Biochemist: The target is the flagellar basal body rod protein FlgB from Microbacteriaceae: MLDSVTMNAMHSALDGYAAAQTAISNNIANINTPGYHAQVVDFASALEKSVAAHSGQLPASAIAATTSMDPTRLNGNNVSLEQETLAEVTNGLKFQAASQAMSQQFSELRAAATVN

The starting minibinder is: SRPLRRRLISLIDALKDANDDAIEAYRKRDADAYAEAVDRFGDAVDALEEFLAAHPEVLDVVRERFPEVTPESLRRDLRSTLALLQARARAMQ

The predicted pose of the binder on its target:
Amino acid sequence: MLDSVTMNAMHSALDGYAAAQTAISNNIANINTPGYHAQVVDFASALEKSVAAHSGQLPASAIAATTSMDPTRLNGNNVSLEQETLAEVTNGLKFQAASQAMSQQFSELRAAATVN
Amino acid sequence: SRPLRRRLISLIDALKDANDDAIEAYRKRDADAYAEAVDRFGDAVDALEEFLAAHPEVLDVVRERFPEVTPESLRRDLRSTLALLQARARAMQ
């Protein structure tokens, strides 16, 4: 249970969710900026592949923001406040779940040590 | 022995408490609290490494649940975790 792949994956997920929050915050701050395109962090597929390869680590490029190709409004901006707000709530819930999973790893090790 | 088991549990508690504090500090974007928690996690890793070097067989108490854990594998996992936490602390500054 407490192995390097699992620990790496938990930390990679927390890093990814933190990067996603930054991108979401920037998108919201630029809701009315002409020509601005929403920035997206989507690391889930890369993380699944990394875990399947017994690593759990992600390179910085895997959590880097990429530019959304969604259709733009007439001012060239493609940020949707509704989509960003939902993403922010969802991302926060995922960060909380990953944080709890990390803490559970230590709890399980402790429990094993306390069983007679 | 029971004293060694209690010491192991105490060190695991120190790791868990520091890790939990770091996660909460990160959620709050509190860079100072985060760095402080990471320092405590590192201290606990150092202490556990010294303890396991002196008493490697103490991990037998967890072997039924975690049959592949060794002092070496646990050290590697904790050092990797610490390195990630330290890098994050520097990025928050």

Structural biologist: Every structure and verdict here reflects a computed prediction of the interface, not a laboratory measurement.

Biochemist: What does F41N, in the binder's second helix, do?

Structural biologist: It is computed to be unfavorable. Phenylalanine rests against target F106, while the smaller, polar asparagine finds no lasting partner. Losing that aromatic pairing is the likely cost.

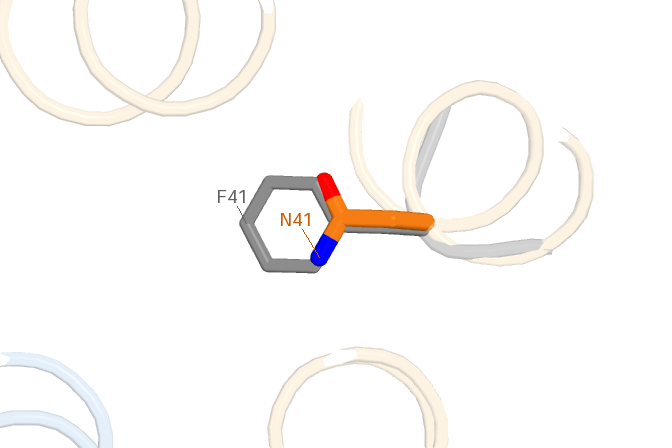
F41N, with the old side chain gray and the new one orange; target residues, blue in other close-ups, are too distant to appear. Each close-up shows one of several predicted models, with close polar atoms joined by dashes; some don't hold up in repeat predictions, and the text doesn't count them.

Biochemist: And I23S, Y26F, F41I and F66V together?

Structural biologist: That candidate comes out strongly unfavorable, with no reliable placement on the target. The original residues cover target S99, F95, F106 and the E108/L109/A112 patch, respectively. Three side chains shrink, which may strip away packing, but no single mutation can be blamed.

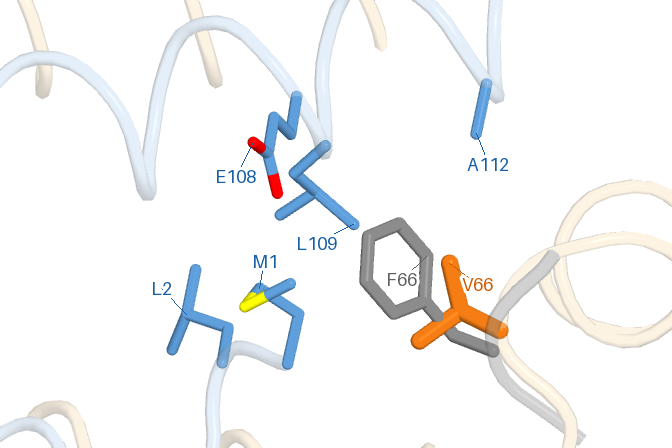
F66V overlaid on the parent's pose, with target M1, L2, E108, L109 and A112.

Biochemist: What about T81Y, in helix 4?

Structural biologist: It is computed to be strongly favorable and becomes the parent sequence. Threonine only grazes target M7 and H11. Tyrosine reaches target L14 and M102 and hydrogen-bonds to S99, so it seems to bridge two stretches of the target, its ring meeting nonpolar side chains and its hydroxyl a polar partner.

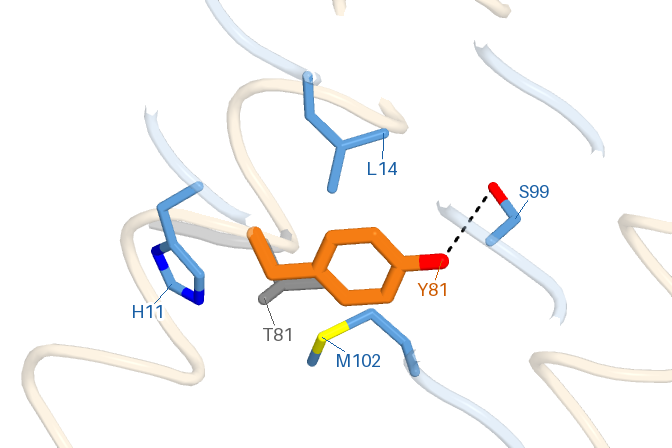
T81Y with target H11, L14, S99 and M102.

Biochemist: Farther along that helix, R88F?

Structural biologist: The prediction is neutral, so the parent sequence stays. Arginine hydrogen-bonds to target Q96 and the G92 backbone and leans on F95. Phenylalanine instead lies against target Q21, N91, G92 and F95, apparently an even trade of hydrogen bonds for packing.

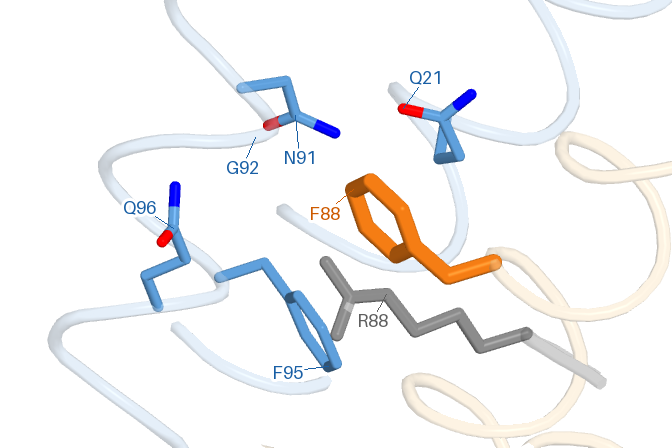
R88F with target Q21, N91, G92, F95 and Q96.

Biochemist: How do D13L, Y26L, L78K and L85I fare?

Structural biologist: Together they are computed to be strongly unfavorable, and no dependable complex emerges. In the parent sequence, D13 forms a salt bridge with target R110, Y26 meets target G92 and Q96, L78 target F106, and L85 target F95. Removing the bridge and putting a charge beside an aromatic ring are plausible causes, though neither is isolated.

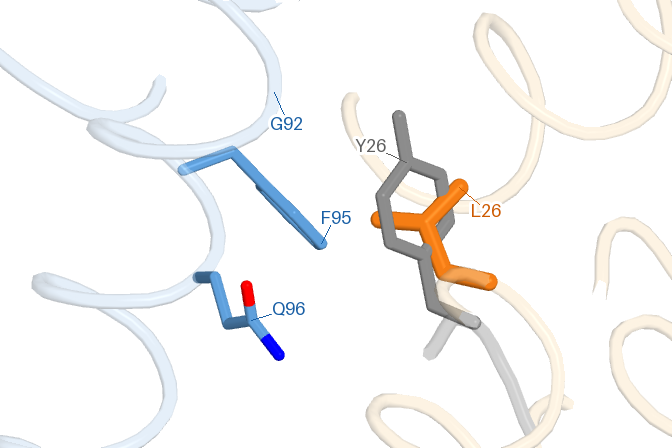
Y26L with target G92, F95 and Q96.

Biochemist: What of R5I, D13P, Y34I and L74R?

Structural biologist: This set is also computed to be strongly unfavorable, leaving the binder's position uncertain. The old residues touch target A113, R110, F95 (faintly) and M1, respectively. Proline could distort helix 1 as well as erase the salt bridge, but the other mutations may contribute.

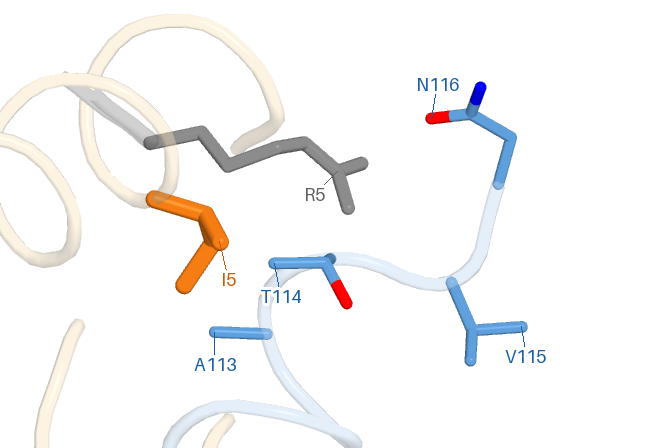
R5I overlaid on the parent's pose, with target A113, T114, V115 and N116.

Biochemist: And L8W, I23H and V61F?

Structural biologist: The computed effect is unfavorable. In helix 1, tryptophan reaches target L109 and A113, where leucine only skims A113, and histidine exchanges packing against target S99 for more contact with Q96. Position 61, in helix 3, stays on target A113. However, binder V62 loses target L109 and binder L85 loses target F95, so the added bulk may disturb the fit.

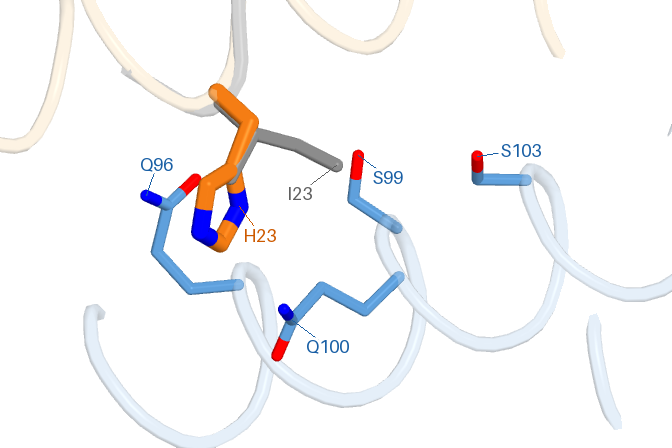
I23H with target Q96, S99, Q100 and S103.

Biochemist: What happens with F66Y, in the loop after helix 3?

Structural biologist: Essentially no change is predicted, and it isn't kept. Tyrosine holds on to target L2, E108 and A112 but gives up M1 and L109. Either ring seems acceptable here.

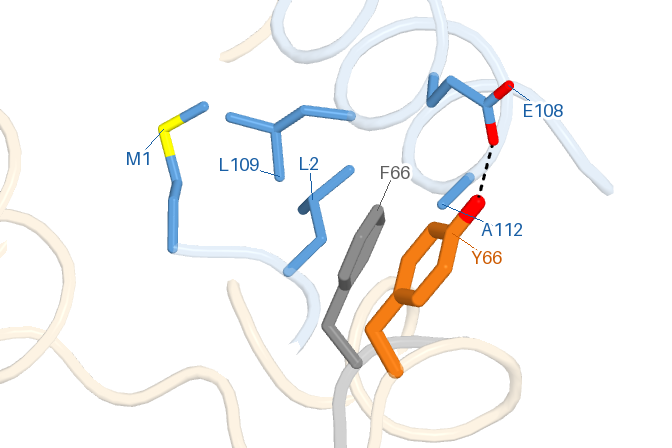
F66Y with target M1, L2, E108, L109 and A112.

Biochemist: How about R88Y?

Structural biologist: That is computed to be unfavorable. Tyrosine drops arginine's hydrogen bonds, packs much as phenylalanine does, and forms new bonds to target Q21 and N91. The contacts don't explain why it trails phenylalanine.

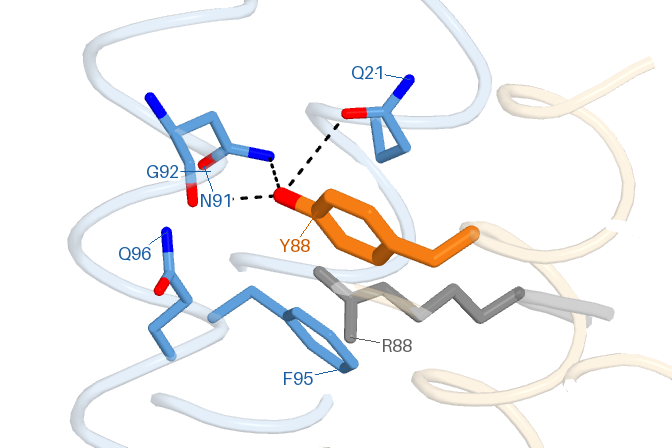
R88Y with target Q21, N91, G92, F95 and Q96.

Biochemist: And F66R?

Structural biologist: It comes out unfavorable. Arginine gains a salt bridge to target E108 and a hydrogen bond to Q105, but abandons L2, L109 and A112. Covering this largely nonpolar patch appears to matter more than pairing charges.

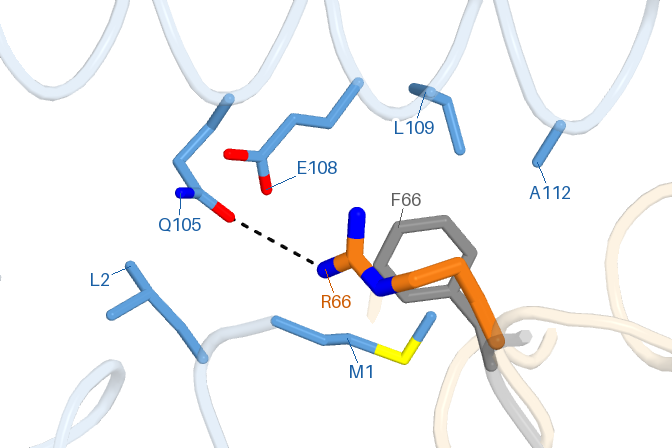
F66R with target M1, L2, Q105, E108, L109 and A112.

Biochemist: What does Y26D do in helix 1?

Structural biologist: It is computed to be neutral and is left behind. Tyrosine sits against target G92 and Q96. Aspartate keeps only Q96, hydrogen-bonding to it while binder R88 loses its own bond there, so the changes may cancel.

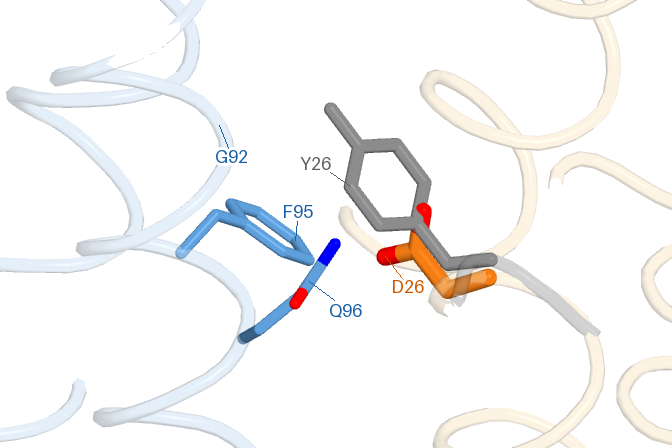
Y26D with target G92, F95 and Q96.

Biochemist: One helical turn earlier, I23W?

Structural biologist: The prediction is strongly unfavorable. Isoleucine fits against target S99 and Q100, with a backbone hydrogen bond to Q96. Tryptophan contacts target F95 and S99 instead, while binder Y26 loses its packing and binder N19 its bond to the target S99 backbone. The large ring probably displaces its neighbors.

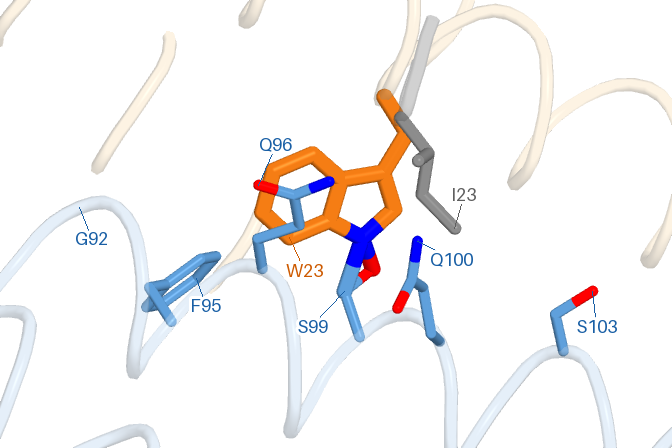
I23W with target G92, F95, Q96, S99, Q100 and S103.

Biochemist: And L8F?

Structural biologist: It makes no appreciable computed difference, so leucine stays. A glancing contact with target A113 becomes a fuller one, perhaps too peripheral to matter.

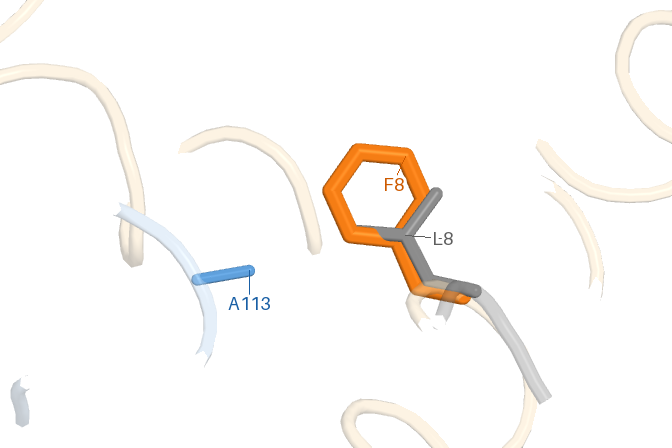
L8F with target A113.

Biochemist: What about K16L, D17E, F66Y and R88F?

Structural biologist: This candidate is computed to be favorable, and all four mutations enter the parent sequence. In helix 1, leucine keeps lysine's contact with target F106 and adds S103, while position 17 has no stable partner either way. Binder Y66 and F88 pack as they do singly, where each is neutral. A nonpolar residue beside target F106 is an appealing explanation, but the gain may need the combination.

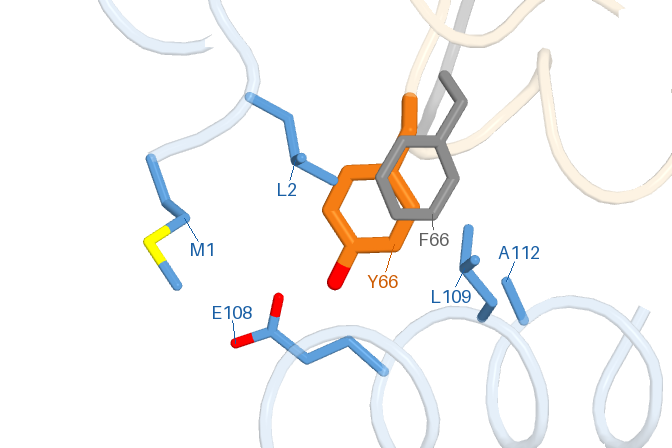
F66Y with target M1, L2, E108, L109 and A112.

Biochemist: And P3E, D77S and L84A?

Structural biologist: These are computed to be favorable and are carried forward. Position 3 makes no lasting contact before or after. In helix 4, serine hydrogen-bonds to target H11, which aspartate only brushes, and alanine meets target L14 and F95, where leucine meets Y17, A18 and F95. Smaller side chains may let this helix settle better, though their separate effects are unknown.

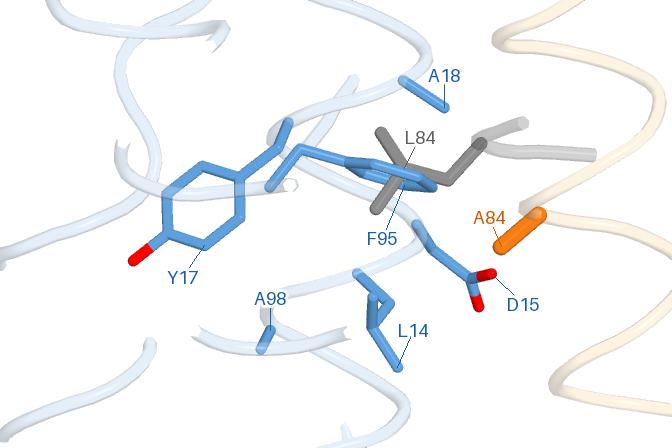
L84A with target L14, D15, Y17, A18, F95 and A98.

Biochemist: What does R65L do in helix 3?

Structural biologist: It comes out neutral and isn't adopted. Leucine rests on target A112, which arginine hardly reaches, with no evident benefit.

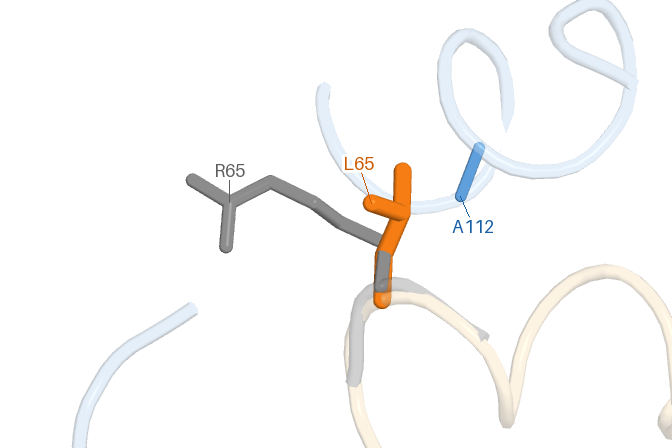
R65L with target A112.

Biochemist: Which candidate is best overall?

Structural biologist: The one carrying P3E, K16L, D17E, F66Y, D77S, T81Y, L84A and R88F. It is computed to be strongly favorable relative to the start, with a confidently predicted interface: SRELRRRLISLIDALLEANDDAIEAYRKRDADAYAEAVDRFGDAVDALEEFLAAHPEVLDVVRERYPEVTPESLRRSLRSYLAALQAFARAMQ

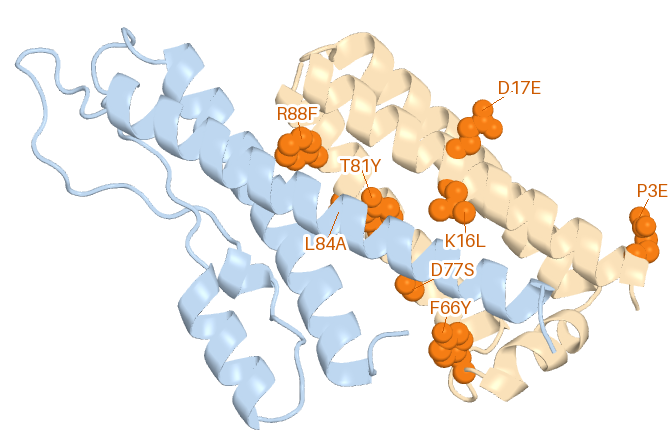
The final complex, with the target pale blue, the binder pale orange and the mutated side chains as orange spheres.

Biochemist: So what does this target want from a binder?

Structural biologist: The predictions favor a mostly nonpolar face built on helices 1 and 4. The clearest single gain is tyrosine at 81, spanning target L14, S99 and M102. Binder I12, L16, F41 and L78 surround target F106, while polar links join binder D13 to target R110, D20 to target S103, and S77 to target H11.

They also favor an aromatic ring at 66 and the moderate bulk of isoleucine at 23. Arginine or phenylalanine suits 88, and small residues at 77 and 84 do well, at least in combination. They argue against asparagine at 41, tryptophan at 23, arginine at 66 and tyrosine at 88, and suggest that extra packing at 8 or 65 alone adds little.